# Designing a minibinder against a PIN domain-containing protein

The target is a PIN domain-containing protein from Paenibacillaceae.

Target sequence: MTRNHSGYLFDSNIVIAILDNDHAAVKLVRQAQEEQRRIFFSTITECEVLSGVKHNQFLIAERLFSPRHMIHVDSAVSRKAASMQSEQRSKGRKIKTPDALIIATASTANLVLVSRDSDMNFVTNEYGMTLLKI

Starting binder: MSKEEAKELKKELLELFLELDALEEKDDEDDDEEYDELYTKFLQAIQKFEEEGVSFDEFVEILEEIR

Predicted structure:
Amino acid sequence: MTRNHSGYLFDSNIVIAILDNDHAAVKLVRQAQEEQRRIFFSTITECEVLSGVKHNQFLIAERLFSPRHMIHVDSAVSRKAASMQSEQRSKGRKIKTPDALIIATASTANLVLVSRDSDMNFVTNEYGMTLLKI
Amino acid sequence: MSKEEAKELKKELLELFLELDALEEKDDEDDDEEYDELYTKFLQAIQKFEEEGVSFDEFVEILEEIR
Repeated sequence: MTRNHSGYLFDSNIVIAILDNDHAAVKLVRQAQEEQRRIFFSTITECEVLSGVKHNQFLIAERLFSPRHMIHVDSAVSRKAASMQSEQRSKGRKIKTPDALIIATASTANLVLVSRDSDMNFVTNEYGMTLLKI
Repeated sequence: MSKEEAKELKKELLELFLELDALEEKDDEDDDEEYDELYTKFLQAIQKFEEEGVSFDEFVEILEEIR
């Protein structure tokens, strides 16, 4: 296999941007292809997106969440998310459980977390993760 | 875009959708690179669809009848 770069983990806002032809999302998809980076999603993101898409986008969104691109939440990810929530709470930062699970998924799988959420900036300095904001 | 260009875009998206479905059915480890190439083309086609203002409604109806 020629894939020797970390893959991307897209959150809900990135998927919505893809479906809405956002200029930054167009650039992101092209970049992933040029760098041969695989694109992944948490099943949390699948839930968030499929519950919110318009009727005429549902089948397209389902195709985006092909099994080969999905990462499930297992106990290891859940325990890591809980640890992160506990640590951040002691520092005064409340992380919503869906966000903590997505962050923990990226950390456990060594993926680049791709997001538009400015509230995730702490992951780089505190957990050594790579965050790509668009 | 011309009517002919829009027709070709719809055909391209449908072909990509069906090809990805076929690869998913096989569940073949050796096709990862082929799958990823088609997947990326699929993402790009979706974005081009929205850029040109082509309605997904008709496309979805066709897809539901074929599947």

All structures and binding outcomes described here are computed predictions, not measurements.

## Candidate 1: Q47L

With Q47L, in the binder's second helix, the modelled interface improves. Gln47 rests against target Ile18 and Val26, whereas leucine meets Val26, Val29 and Arg30. A nonpolar side chain probably suits these valines better. New contacts also appear elsewhere, including a salt bridge from binder Glu51 to target Arg30. This candidate becomes the current lead.

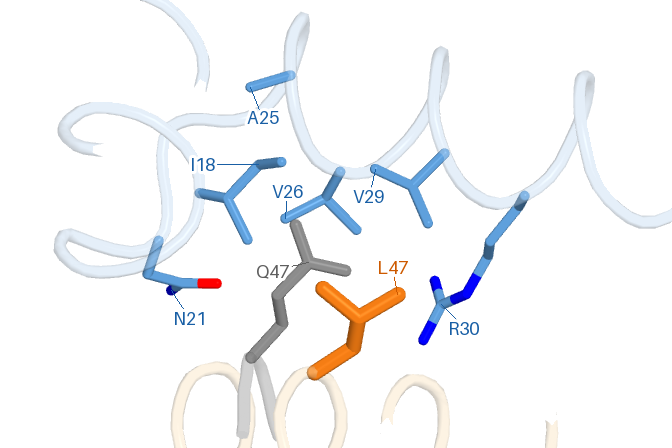
Q47L, with the old side chain in gray, the new one in orange, and target residues including Val26, Val29 and Arg30 in blue. The close-ups each come from a single predicted structure, whose polar contacts are dashed; the text goes by what most predictions agree on, which may be fewer bonds.

## Candidate 2: R67L

R67L changes the binder's last residue, and the modelled interface deteriorates. Arg67 forms a salt bridge with target Glu62, while leucine finds no lasting partner. Losing that charge pair is the likely cost, and arginine stays.

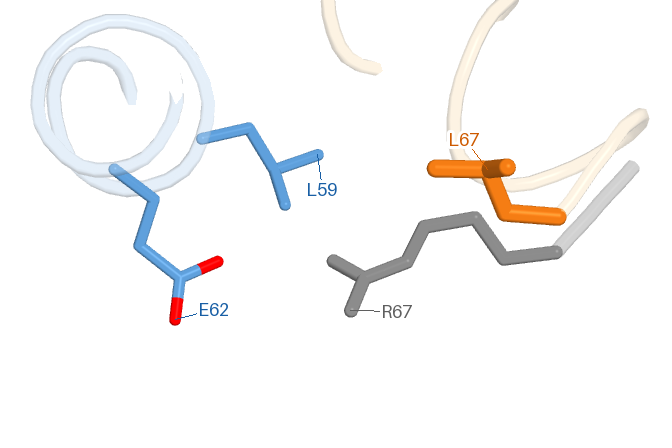
R67L beside target Leu59 and Glu62.

## Candidate 3: D21E/E24D

The first-helix pair D21E/E24D improves the modelled interface. Binder position 21 gives up its salt bridge to target Arg63. At position 24, the shorter aspartate leaves target Pro67 but keeps the bridge to Arg63 and the hydrogen bond to Ser66, and adds a bridge to Arg68. One carboxylate serving two arginines may help, though neither mutation is tested alone. Both join the current lead.

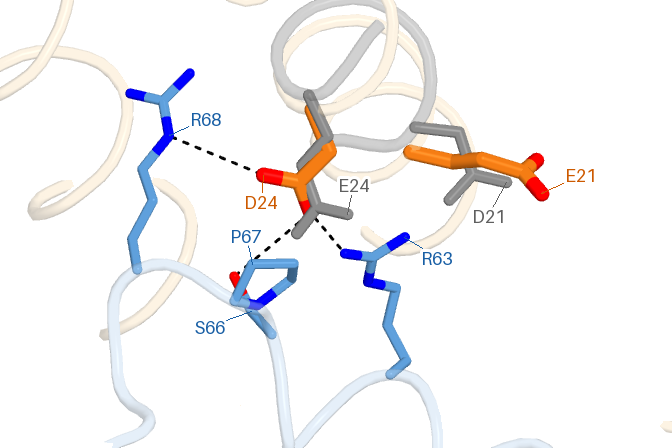
D21E/E24D with target Arg63, Ser66, Pro67 and Arg68.

## Candidate 4: F17M/L20K/D36L

Under F17M/L20K/D36L, the modelled interface deteriorates sharply. In the current lead, first-helix Phe17 and Leu20 lie against target Arg63, and second-helix Asp36 pairs with target Arg38. The candidate cannot be placed reliably on the target, so its contacts are unknown. Putting lysine near an arginine and removing an acid could both hurt, but the three effects cannot be separated. None is kept.

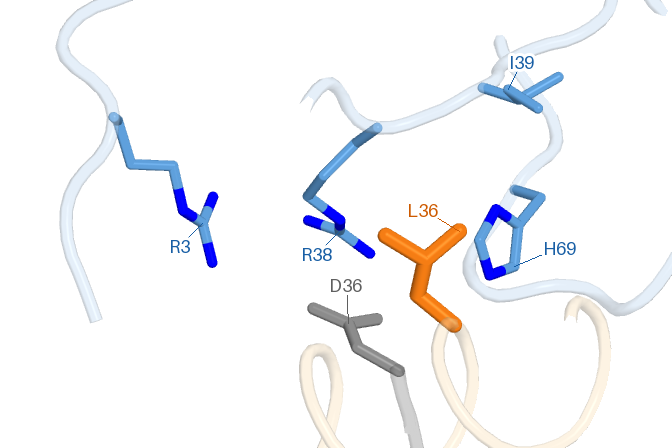
D36L, overlaid on the earlier design's pose, with target Arg3, Arg38, Ile39 and His69.

## Candidate 5: Y39W

Y39W, in the second helix, leaves the modelled interface about level. Tyr39 hydrogen-bonds to the backbone of target Leu64 and sits against Leu64 and His69. Tryptophan does the same and also reaches target Ile39 and Phe41. The wider reach brings no clear gain, and the current lead is unchanged.

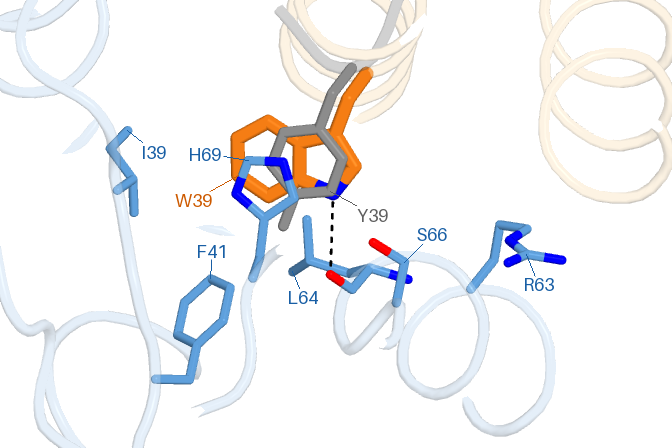
Y39W among target Ile39, Phe41, Leu64 and His69.

## Candidate 6: F42W/V60L

F42W/V60L enlarges residues in the second and third helices, and the modelled interface deteriorates greatly. Trp42 keeps phenylalanine's target partners, Ile60, Arg63 and Leu64. Binder Leu60 still touches target Asn56 and adds Leu59, but binder Asp57 loses its hold on Asn56, including a hydrogen bond. Extra bulk at either site may disturb the fit. Both mutations are dropped.

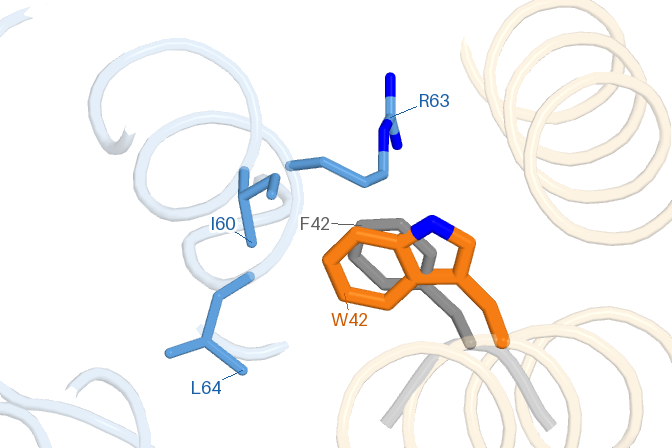
F42W against target Ile60, Arg63 and Leu64.

## Candidate 7: F59N

With F59N, in the third helix, the modelled interface deteriorates. Phe59 leans on target Ile60, whereas asparagine makes no persistent contact. Binder Phe56 and Asp57 also lose interactions with target Asn56. A small polar amide is presumably a poor substitute for a ring covering isoleucine, and phenylalanine remains.

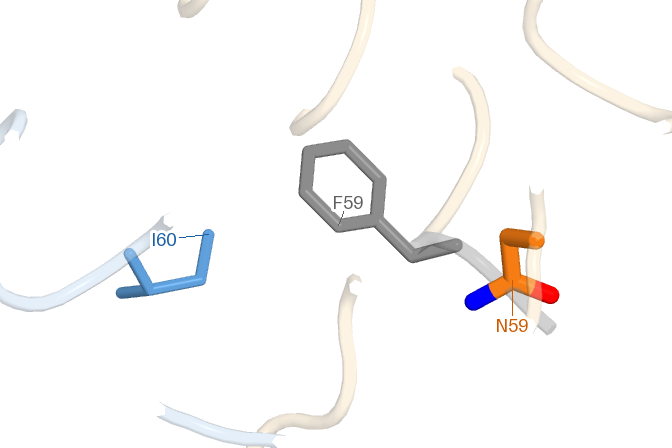
F59N next to target Ile60.

## Candidate 8: Y39K

Y39K makes the modelled interface deteriorate severely. Lysine preserves the hydrogen bond to the backbone of target Leu64 but loses the ring's packing against Leu64 and His69. Binder Asp24 also loses its bridge to target Arg68. Since tyrosine and tryptophan fare alike, this site seems to need an aromatic surface, with the hydrogen bond alone insufficient. The mutation is discarded.

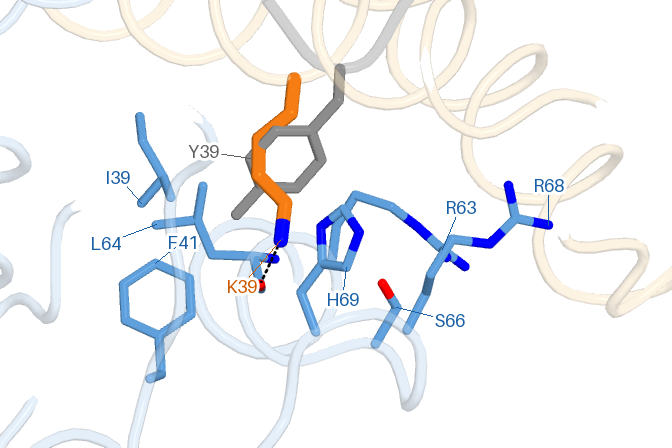
Y39K with target Leu64, Arg68 and His69 among the surrounding residues.

## Candidate 9: E50T

E50T, near the end of the second helix, improves the modelled interface. Threonine touches target Leu19 and Asn21 as glutamate does, while a backbone hydrogen bond to Asn21 disappears. These contacts do not explain the gain. The candidate takes over as the current lead.

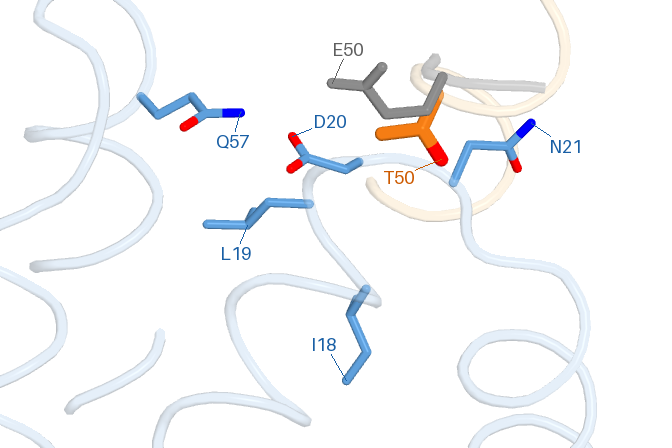
E50T near target Ile18, Leu19, Asp20 and Asn21.

## Candidate 10: Y35S/Y39W/T50G

When Y35S/Y39W/T50G alters three second-helix sites, the modelled interface improves. Ser35 keeps contact with target Arg68 but loses tyrosine's interactions with Ser66. Trp39 again extends to target Ile39 and Phe41. Gly50 trades packing against target Leu19 and Asn21 for a backbone hydrogen bond to Asn21. Binder Asp28 and Asp32 gain contacts with target Arg68, while binder Asp31 loses its bridge there.

Y39W alone is neutral in an earlier background, so the gain may come from the smaller residues or from the combination. All three enter the current lead.

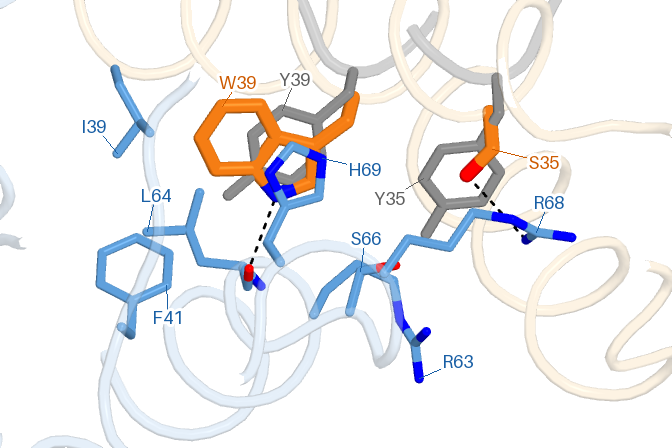
Y35S/Y39W with target Ile39, Phe41, Leu64, Ser66, Arg68 and His69.

## Candidate 11: F17Y

After F17Y, in the first helix, the modelled interface is much the same. Either ring lies against target Leu59 and Arg63, and the added hydroxyl gains no hydrogen bond to the target. Binder Glu21 picks up a salt bridge to Arg63 without evident benefit. Phe17 stays.

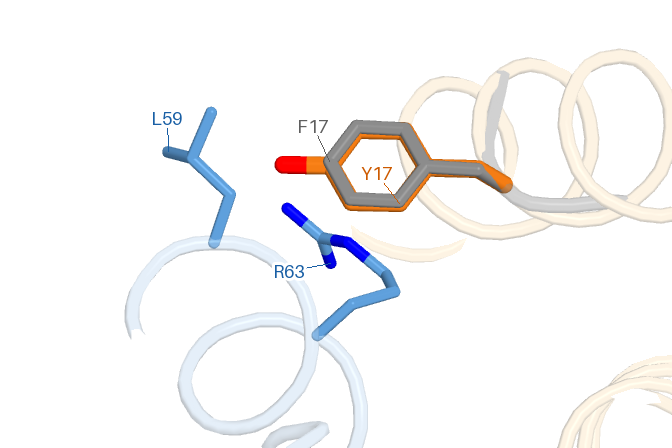
F17Y alongside target Leu59 and Arg63.

## Candidate 12: T40N

T40N, in the second helix, makes little difference to the modelled interface. Threonine rests against target Gln33, while asparagine hydrogen-bonds to it. Such bonds may simply replace ones that both amides would make with water. The current lead retains Thr40.

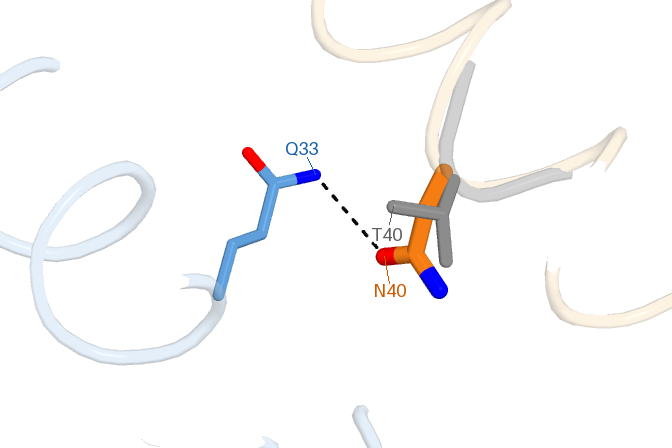
T40N facing target Gln33.

## Candidate 13: E8R/T40N

With E8R/T40N, the modelled interface holds steady. Asn40 repeats its hydrogen bonding to target Gln33. Position 8, in the binder's first helix, has no stable target contact with either charge, which probably explains why the reversal is tolerated. Neither mutation is adopted.

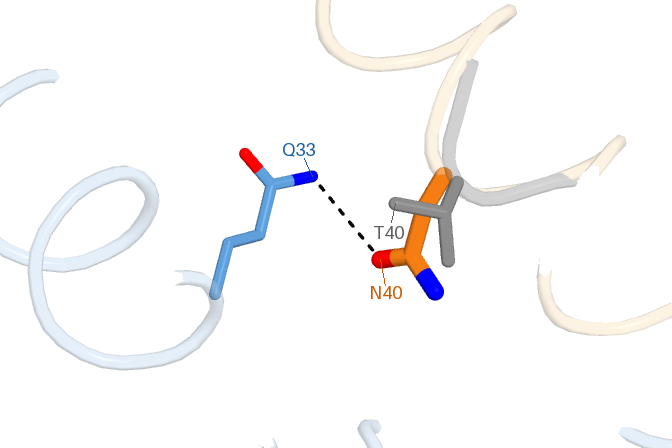
The T40N site of E8R/T40N, with target Gln33.

## Candidate 14: E51K

E51K reverses a charge at the end of the second helix, and the modelled interface deteriorates. Glu51 forms a salt bridge with target Arg30, whereas lysine puts a positive charge beside that arginine. Attraction likely turns into repulsion, and glutamate is retained.

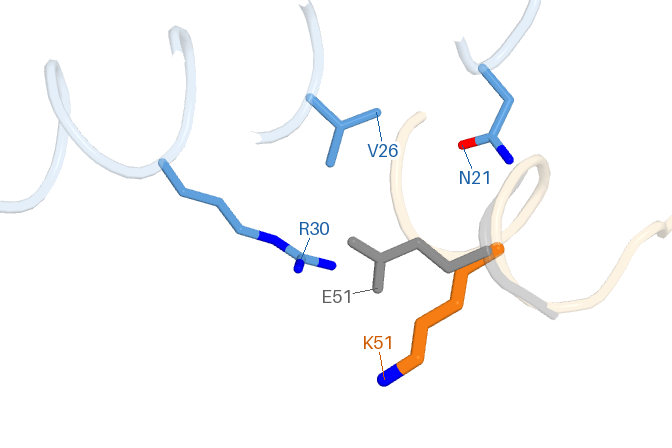
E51K near target Asn21, Val26 and Arg30.

## Candidate 15: D32L/I46V

The second-helix pair D32L/I46V leaves the modelled interface essentially unchanged. Leu32 still lies against target Arg68 but cannot form aspartate's salt bridge. Val46, one carbon smaller than isoleucine, keeps target Ile60 and loses Leu64. Other binder residues contact both Arg68 and Leu64, which may cushion the losses. The pair is not carried forward.

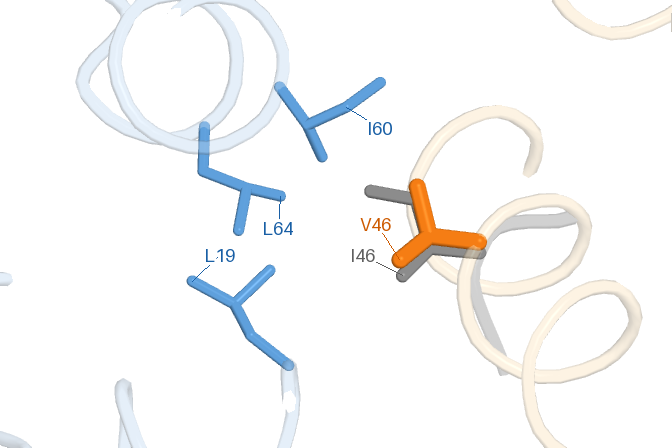
I46V with target Leu19, Ile60 and Leu64.

## Candidate 16: L13M/L20A

L13M/L20A, in the first helix, has no clear effect on the modelled interface. Position 13 only grazes target Ile60 with either side chain, and Ala20 still meets target Arg63 as leucine does. Leucine appears dispensable at these sites, at least in this combination. The current lead stands.

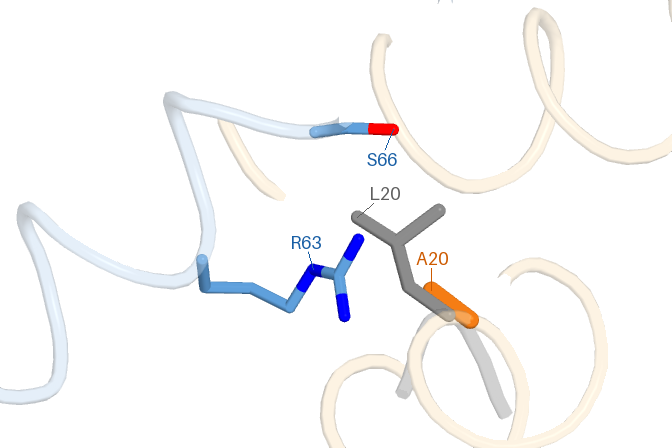
L20A beside target Arg63 and Ser66.

## The final design

The best design overall is candidate 10, which differs from the start by D21E/E24D/Y35S/Y39W/Q47L/E50G. Its modelled interface is greatly improved and is predicted with confidence.

Final binder: MSKEEAKELKKELLELFLELEALDEKDDEDDDEESDELWTKFLQAILKFGEEGVSFDEFVEILEEIR

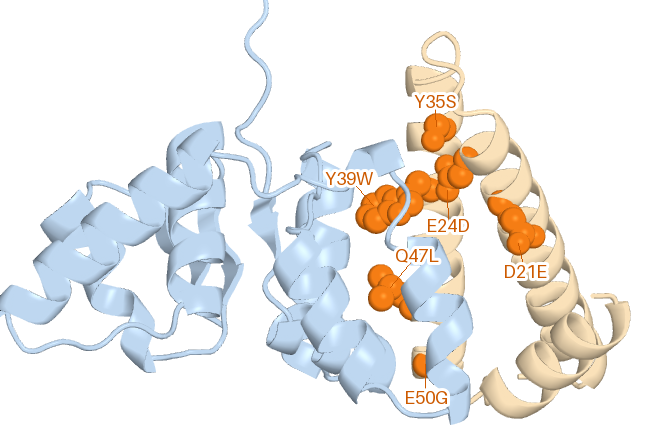
The whole final complex, with the target in pale blue, the binder in pale orange, and side chains that differ from the start as orange spheres.

## What this target wants from a binder

The predictions favor a nonpolar core centered on the binder's second helix. Position 39 does best with tyrosine or tryptophan, which cover target Leu64 and His69 while hydrogen-bonding to the backbone. Leucine is preferred to glutamine at position 47, against target Val26 and Val29. Binder Phe42, Leu43, Ile46 and Phe59 complete the cover over target Ile60 and Leu64.

Around this core, the predictions favor complementary charges: binder Asp24 near target Arg63, binder Glu51 opposite target Arg30, and binder Arg67, which can reach target Glu62. At binder position 50, threonine fares better than glutamate, while Gly50 and Ser35 are supported only in combination with Trp39.

The changes to avoid are lysine at binder positions 39 or 51, asparagine at 59, leucine at 67, and the combinations F42W/V60L and F17M/L20K/D36L. Extra contacts alone, as with Y39W or T40N, do not ensure stronger predicted binding.